# Designing an antibody Fv against pantothenate kinase

The target, from an Aquificaceae pantothenate kinase: MKVYNKEDLSYKNIVVLEDGKPPEKIEVTEDIIKIYSSRKVFEIPAKSLRGKAILDRLNYQGELTQEIYI

The starting heavy and light variable domains: VH: EVQLVESGGGVVQPGGSLRLSCAASGFTFSNYLMHWVRQAPGKGLEWVSVILPGKGTTYYADSVKGRFSISRDDSKNSLYLQMNSLRTEDTALYYCAKEDPSTLTSSGGFSTILDVWGQGTTVTVSS VL: QSVLTQPPSASGTPGQRVTISCSGSSSNIGYSGVNWYQQLPGTAPKLLIYSNNKRPSGVPDRFSGSKSGTSASLAISGLQSEDEADYYCAAESSSGRVVFGGGTKLTVL

Folding the sequences together gives this model.
């Protein structure tokens, strides 16, 4: 399991649509991505198209100038 | 306003090639999954391909795998479909479509949401 | 043969309620949320329902969707002549592909 806390999410420019804020935490297992908002935990399959796109964003090493909404 | 405008369609012979383009505006193109979907005359919708943001991972329908290549140029807000070894069954109206980032829903689960479509560009493959 | 099965046609009279079914499997409808697209004659498809039962801005509340197990349904209440169109269900498969139903032509009598 890999855990992305707020420090790890710096410069990723990710916004959770449910609360309009950056996620508190993202946890990644082989099968599931858990996204923690201020109020809820969302799950998406890691192997889904959207799950793979989230992982690509988390693994991106360059600067990002635009937000994504999840 | 989000807009997608396809171009590059035409008439080609079997075995020929075409390159389709899709110009995007009104959203941050580089952060979105982008799709091609086609519709043969009088037929239903058929998904063709997707390209993911970031490193640009691609997936294809079996019917086009090995012949079509999806790509993107984020600096030009543009999506492309290179179509090689065209066959008569590739004759269709080709749409580009934008995936909506709202896939996280508490009650509906995840899904691939194609929220904006272009008008399409026509590809005719005939001898 | 489409991966998701829809009836090829449906009909109703103005004011009636019509449902359109979409049948899949555990690897698509049982795996992901279901979207519905409306295609008016001569136009591009338009998102009508997403995530099983949610409506985009501008879609009247007489359109509704539901999902149970590996099947989904689109319902149109208060049927109007402008609802005459083709309707497609869609889902994502566990193999990372987007799959569509074969489409249903709705006729308003």
């Amino acid at each position: 399991m890999k855990v992305y806390n707020k420090e790890d999410l710096s410069y990723k420019n990710i916004v959770v649509l449910e609360d309009g804020k950056p996620p508190e935490k993202i946890e990644v297992t082989e099968d599931i991505i858990k996204i923690y908002s201020s109020r809820k935990v969302f799950e998406i399959p890691a192997k889904s198209l959207r799950g793979k796109a989230i992982l690509d964003r988390l693994n991106y090493q360059g600067e990002l100038t635009q937000e994504i909404y999840i | 306003e989000v807009q997608l405008v396809e171009s590059g369609g035409g008439v080609v012979q079997p075995g020929g090639s075409l390159r389709l383009s899709c110009a995007a505006s009104g959203f941050t193109f580089s952060n979105y999954l982008m799709h091609w979907v086609r519709q043969a005359p009088g037929k239903g919708l058929e998904w063709v391909s997707v390209i993911l943001p970031g490193k640009g991972t691609t997936y294809y329908a079996d019917s086009v795998k090995g012949r079509f290549s999806i790509s993107r140029d984020d600096s030009k807000n543009s999506l492309y479909l290179q179509m090689n070894s065209l066959r008569t069954e590739d004759t269709a109206l080709y749409y580009c479509a934008k995936e909506d980032p709202s896939t996280l829903t508490s009650s509906g689960g995840f899904s691939t949401i194609l929220d904006v479509w272009g008008q399409g560009t026509t590809v005719t493959v005939s001898s | 043969q489409s991966v998701l099965t829809q009836p090829p046609s449906a009909s109703g009279t103005p004011g009636q309620r019509v449902t359109i079914s979409c049948s899949g499997s555990s690897s698509n409808i049982g795996y992901s949320g279901v979207n519905w697209y409306q295609q008016l004659p001569g136009t591009a498809p338009k998102l009508l329902i997403y995530s099983n039962n949610k409506r985009p801005s501008g879609v009247p509340d007489r359109f509704s969707g539901s999902k149970s197990g590996t099947s989904a349904s689109l319902a149109i209440s208060g049927l109007q002549s402008e609802d005459e169109a083709d309707y497609y269900c869609a889902a994502e498969s566990s193999s990372g592909r987007v799959v569509f139903g074969g489409g249903t032509k709705l006729t308003v009598l």

The site centres on a target helix bearing Leu49, Arg50, Lys52, Ala53, Asp56 and Arg57. Strands contribute Phe42, Ile44, Ile68 and Tyr69, among others. Binder residues carry H: or L: and are numbered sequentially along each chain; target residues have no prefix.

Every structure and every verdict on binding here is computed, not measured. Each trial modifies the working design, the best one so far.

## CDR-H3 and the surrounding loops

Problem 1. Is it true that H:Glu99→Gln with H:Pro101→Leu would leave predicted binding unaffected?

Solution. No, it rises greatly. H:Pro101 rested on Tyr69, whereas leucine lies against Arg50 and hydrogen-bonds to it through the backbone, perhaps helped by the loss of proline's rigid ring. H:Gln99 only grazes the helix, much as glutamate did. Elsewhere, H:Ser30 gains a hydrogen bond to Gln66. Both substitutions enter the working design.

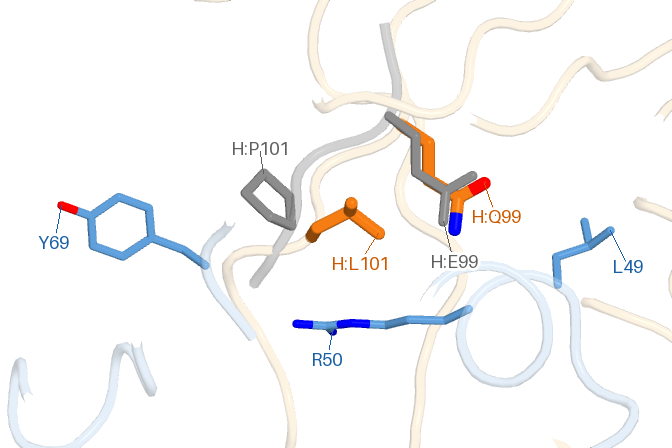
H:Pro101→Leu and H:Glu99→Gln near Leu49, Arg50 and Tyr69, with old side chains gray, new ones orange and target residues blue. Only one of the repeated predictions is pictured each time, with dashes for its possible hydrogen bonds; the description keeps to bonds found in a majority of the models.

Problem 2. What do H:Thr28→Ile and H:Tyr59→Ser do to predicted affinity?

Solution. They leave it about the same, and neither is kept. H:Thr28 was peripheral, but H:Tyr59 covered Leu49 and Lys52 and hydrogen-bonded to the lysine. Neither replacement holds a contact, so those interactions appear dispensable here.

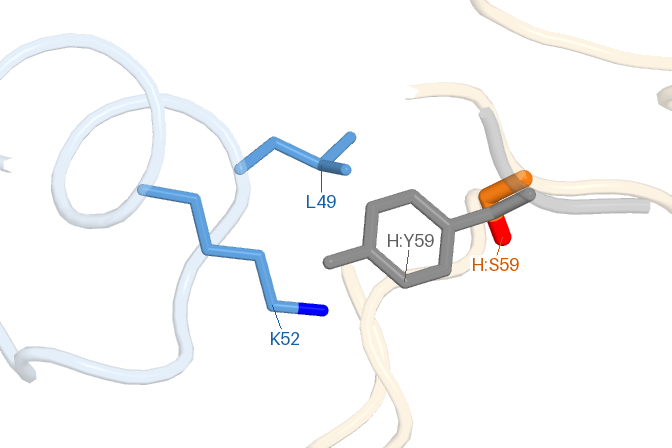
H:Tyr59→Ser beside Leu49 and Lys52.

Problem 3. Are H:Leu104→Ser and L:Glu92→Arg expected to increase affinity?

Solution. No; a large decrease is expected, and the pair is dropped. H:Leu104 lay against Phe42, Ile44, Arg50 and Ile70. L:Glu92 sat on Ser48 and Leu49, hydrogen-bonding to the Leu49 backbone. The variant has no reliable placement on the target, and either loss could be responsible.

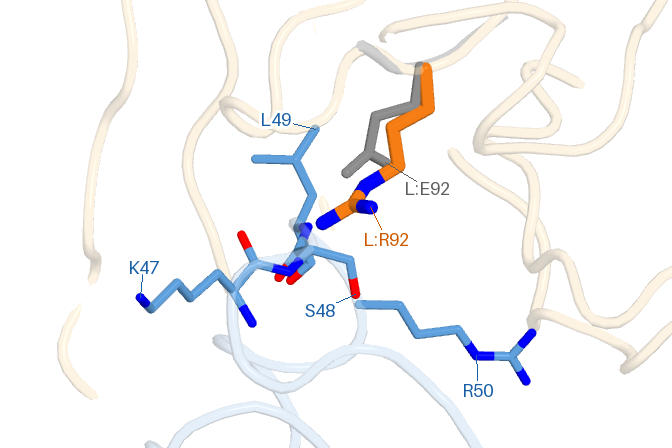
L:Glu92→Arg, overlaid on the earlier pose, with Lys47, Ser48, Leu49 and Arg50.

Problem 4. Would H:Ser30→Leu with H:Leu104→Ser leave modelled binding unaffected?

Solution. Yes, essentially, so the working design stands. H:Leu30 trades a hydrogen bond to Gln66 for packing against it, while H:Ser104 loses hold of the hydrophobic patch. That this is tolerated points to L:Glu92→Arg as the main trouble in trial 3.

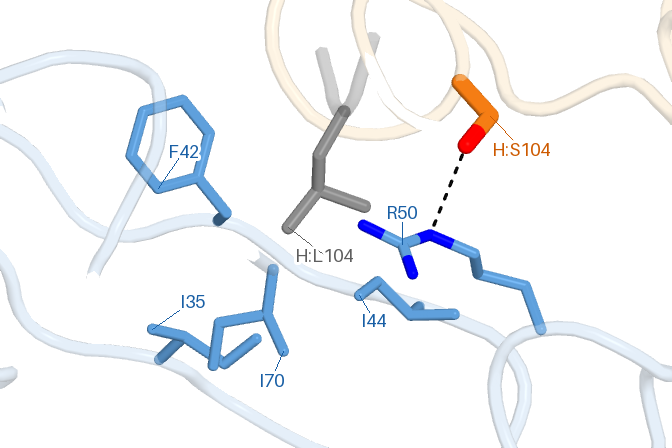
H:Leu104→Ser facing Ile35, Phe42, Ile44, Arg50 and Ile70.

Problem 5. How do H:Ser102→Thr and L:Glu92→Ala change computed affinity?

Solution. They reduce it sharply and are discarded. Again no dependable pose emerges. H:Ser102 only brushed Leu17 and Arg50, so suspicion falls on alanine, whose side chain cannot accept the hydrogen bond that glutamate took from the Leu49 backbone.

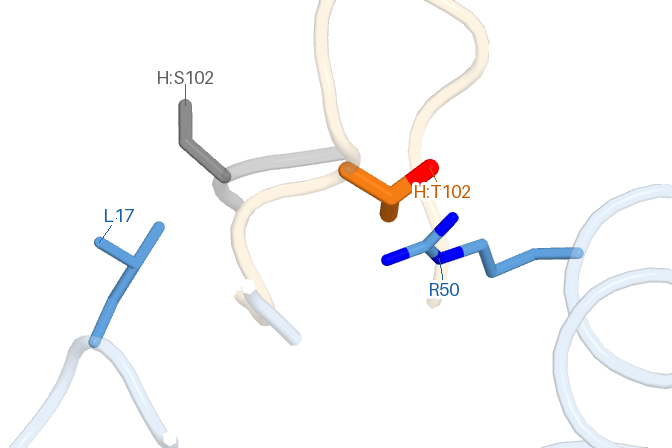
H:Ser102→Thr near Leu17 and Arg50.

Problem 6. Are H:Leu33→Ile and H:Leu104→Ala expected to strengthen binding?

Solution. No; little change is expected, and neither is adopted. H:Ile33 preserves the packing on Leu49 and Ala53. H:Ala104 merely skims Phe42 and Glu43, again suggesting that this design can spare the leucine.

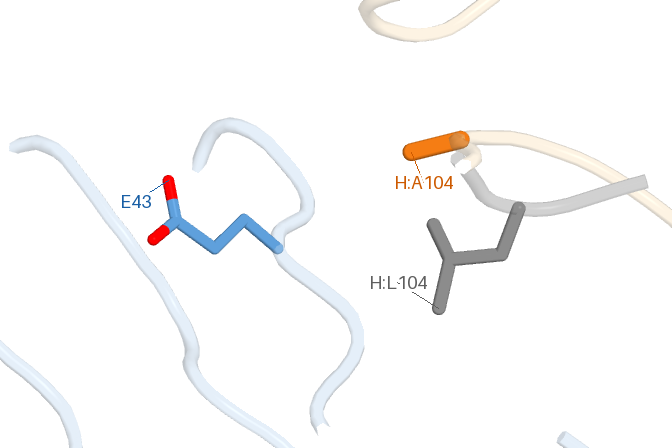
H:Leu104→Ala near Glu43, with the old binder overlaid on the new pose.

## The helix and its flanks

Problem 7. Is it true that H:Leu33→Ile with H:Leu52→Gln would preserve predicted binding?

Solution. No, it falls steeply, and both are rejected. H:Leu52 covered Lys52 and Ala53. Glutamine keeps Ala53 and hydrogen-bonds to the Leu49 backbone, but H:Ile33 loosens and the salt bridge from H:Lys55 to Asp56 disappears. Since H:Ile33 was tolerated in trial 6, the likelier cause is a polar amide against this largely nonpolar stretch of helix.

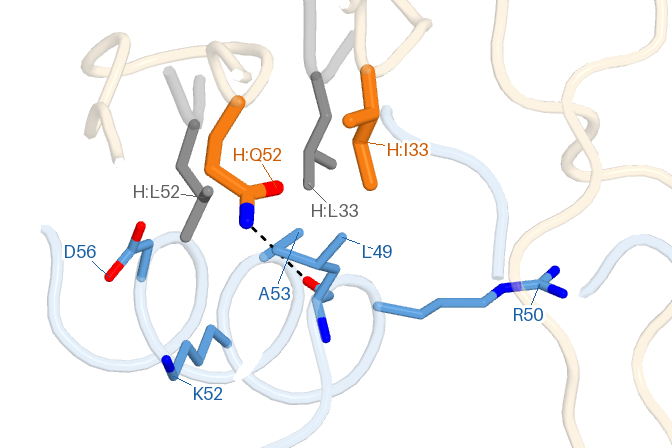
H:Leu52→Gln and H:Leu33→Ile against Leu49, Arg50, Lys52, Ala53 and Asp56.

Problem 8. What do H:Phe110→Pro and L:Val98→Ile do to modelled affinity?

Solution. They lower it and are set aside. Proline retains Ile44 and Pro45 but gives up Ser48, and L:Ile98 loses valine's faint touch on Leu49. H:Leu101 and H:Leu104 both stop packing on Arg50, suggesting that proline reshapes CDR-H3.

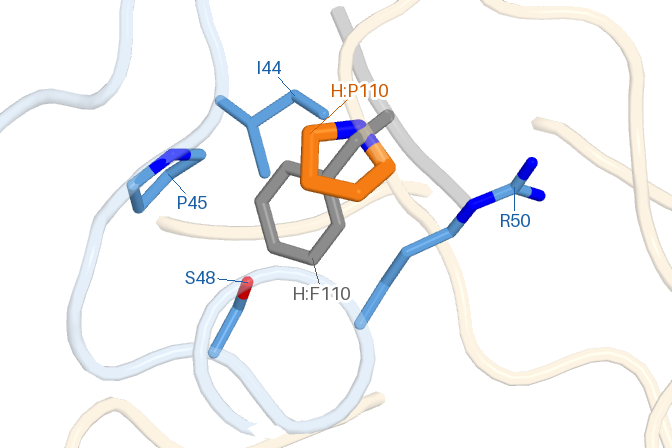
H:Phe110→Pro beside Ile44, Pro45, Ser48 and Arg50.

Problem 9. Are H:Lys55→Arg and L:Gly96→Leu expected to increase affinity?

Solution. Yes, an increase is expected, and both join the working design. Arginine maintains lysine's salt bridge with Asp56. Where glycine hardly reached Leu49, leucine nestles against Ser48, Leu49 and Lys52, plausibly filling empty space. H:Asn31 also gains a hydrogen bond to Arg57, and H:Tyr32 meets Tyr69.

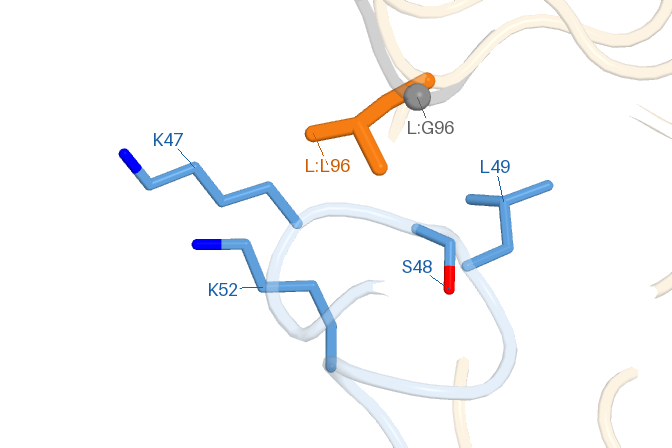
L:Gly96→Leu with Lys47, Ser48, Leu49 and Lys52.

Problem 10. Would H:Ser30→Gln with H:Tyr59→His leave computed binding unaffected?

Solution. No, it drops greatly, so neither stays. H:Ser30 only grazed Arg57, whereas glutamine hydrogen-bonds to Gln66. Histidine touches Leu49 as tyrosine did. However, H:Asn31 loses Arg57 and Tyr69, and H:Tyr32 also leaves Tyr69. The new bond may come at the expense of the rest of CDR-H1.

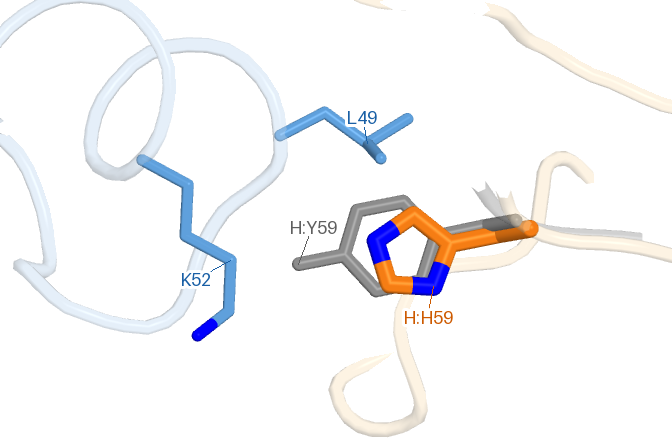
H:Tyr59→His near Leu49 and Lys52.

Problem 11. What happens to predicted affinity with L:Ser94→Gln and L:Leu96→Trp?

Solution. It declines, and the working design is unchanged. L:Gln94 stays marginal to Lys47, like serine. Tryptophan packs on Lys47 and bonds to its backbone but relinquishes Lys52, while H:Asn31 loses its hydrogen bonds to Arg57 and the Glu67 backbone. The bulky ring may shift how the Fv sits.

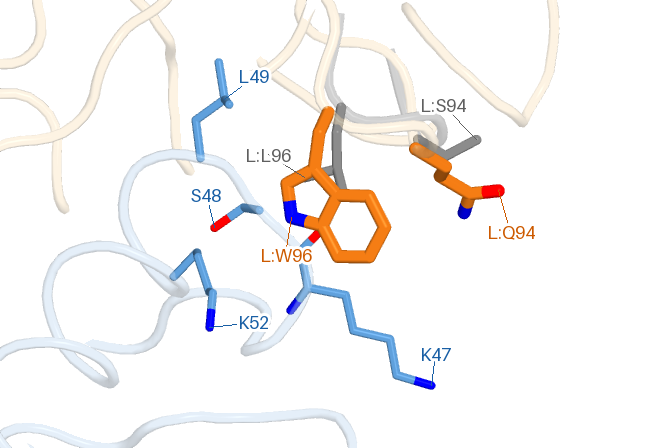
L:Leu96→Trp and L:Ser94→Gln beside Lys47, Ser48, Leu49 and Lys52.

Problem 12. Are H:Asn31→Asp and H:Arg55→Gly expected to tighten binding?

Solution. No; a large decrease is expected, and both are abandoned. Aspartate rests on Ile68, giving up asparagine's links to Arg57, Glu67 and Tyr69; its carboxylate cannot donate a hydrogen bond to a backbone carbonyl. Glycine removes the Asp56 salt bridge. The two costs cannot be separated.

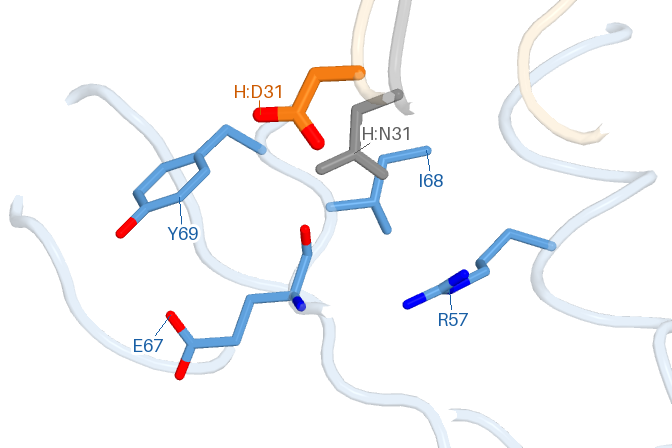
H:Asn31→Asp among Arg57, Glu67, Ile68 and Tyr69.

## Across the helix and strands

Problem 13. Would H:Leu33→Phe, H:Pro53→Glu, H:Gly54→Phe and H:Leu104→Phe together leave predicted binding unaffected?

Solution. No, it rises, and all four are carried forward. H:Phe33 adds Arg50 to its contacts with Leu49 and Ala53. H:Glu53 exchanges proline's packing on Ala53 for a salt bridge with Arg50 and contact with Ile68. H:Phe54 spreads over Asp56, Arg57, Tyr60 and Leu64, where glycine offered almost nothing. H:Phe104 extends beyond Phe42 and Ile44 to Ile35 and Ile70.

Broader hydrophobic coverage and the new charge pair probably outweigh the loss of H:Asn31's hydrogen bonds, though no substitution can be credited alone.

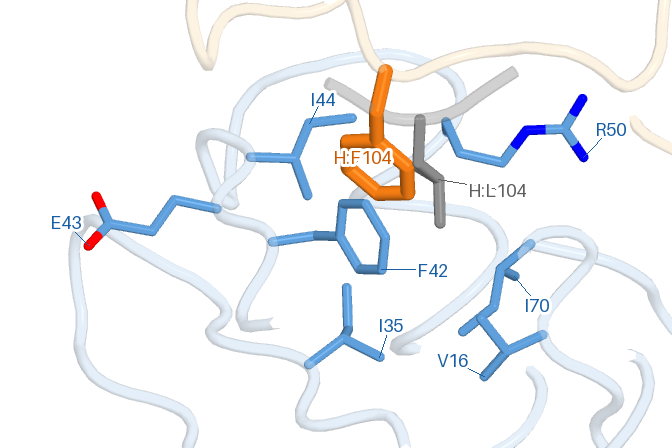
H:Leu104→Phe with Val16, Ile35, Phe42, Glu43, Ile44, Arg50 and Ile70.

Problem 14. What do H:Phe104→Leu and H:Phe110→Tyr do to computed affinity?

Solution. They reduce it and are not retained. Leucine keeps the same four partners, and tyrosine even adds a hydrogen bond to the Arg50 backbone. Yet H:Leu101 leaves Tyr69, and H:Thr103 stops packing on Arg50. A CDR-H3 shift is possible, but the contacts give no clear explanation.

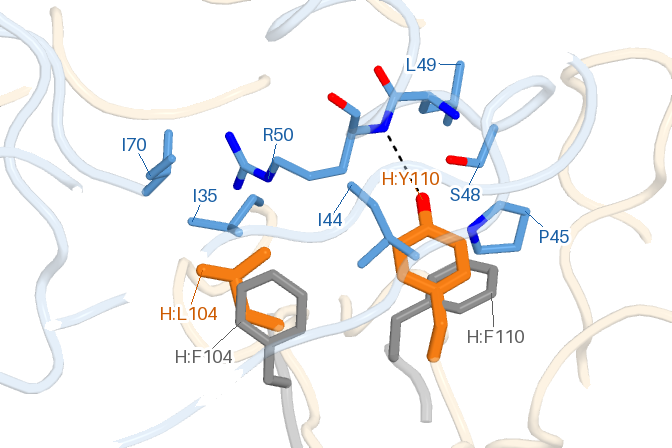
H:Phe104→Leu and H:Phe110→Tyr near Ile35, Ile44, Pro45, Ser48, Leu49, Arg50 and Ile70.

Problem 15. Are L:Glu92→Gln and L:Ser94→Gly expected to increase affinity?

Solution. No; a large decrease is expected, and both are rejected. No convincing pose is found. L:Ser94 scarcely met Lys47, so the likelier loss is L:Glu92's grip on the Leu49 backbone. Glutamine has a similar shape but no charge, and a carboxylate should suit the exposed backbone NH groups at the start of a helix.

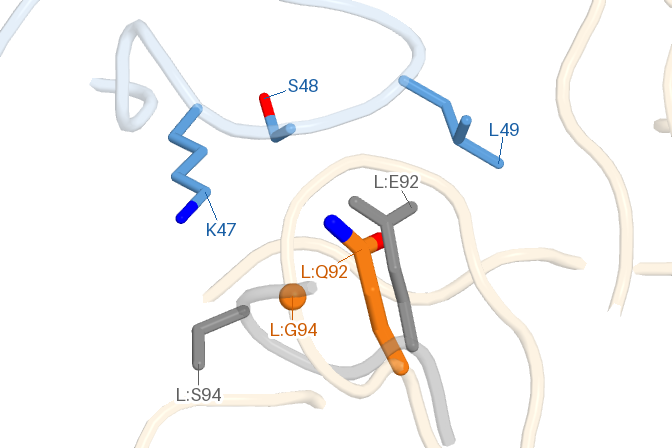
L:Glu92→Gln and L:Ser94→Gly, overlaid on the earlier pose, with Lys47, Ser48 and Leu49.

## What the target wants

The best design comes from trial 13 and includes the substitutions of trials 1 and 9. It is predicted to bind far better than the start, with a confidently modelled interface.

Its sequences: VH: EVQLVESGGGVVQPGGSLRLSCAASGFTFSNYFMHWVRQAPGKGLEWVSVILEFRGTTYYADSVKGRFSISRDDSKNSLYLQMNSLRTEDTALYYCAKQDLSTFTSSGGFSTILDVWGQGTTVTVSS VL: QSVLTQPPSASGTPGQRVTISCSGSSSNIGYSGVNWYQQLPGTAPKLLIYSNNKRPSGVPDRFSGSKSGTSASLAISGLQSEDEADYYCAAESSSLRVVFGGGTKLTVL

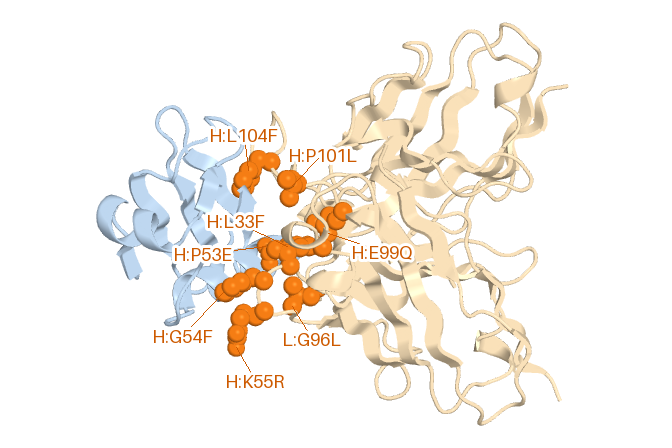
The whole final complex, with the target pale blue, the binder pale orange and side chains that differ from the start as orange spheres.

The predictions favor glutamate at L:92, bonded to the Leu49 backbone. Every variant replacing it loses a reliable pose, although each also carries a second substitution. They favor hydrophobic side chains around Leu49 and Ala53, supplied by H:Phe33, H:Leu52 and L:Leu96. H:Phe110 covers Ile44 and Pro45, and H:Leu101 ends up on Tyr69.

As part of a group, they also favor H:Glu53 opposite Arg50, H:Phe54 over Tyr60 and Leu64, and H:Phe104 on the strand patch, though earlier designs tolerate small residues at H:104. H:Arg55 finishes against Tyr60, with H:Thr57 hydrogen-bonding to Asp56.

The predictions argue against combinations that remove the L:92 carboxylate, make H:52 polar, put tryptophan at L:96, replace H:Phe110 with proline or tyrosine, or pair H:Gln30 with H:His59 or H:Asp31 with H:Gly55. An extra hydrogen bond is no assurance of better modelled binding when other contacts slip away.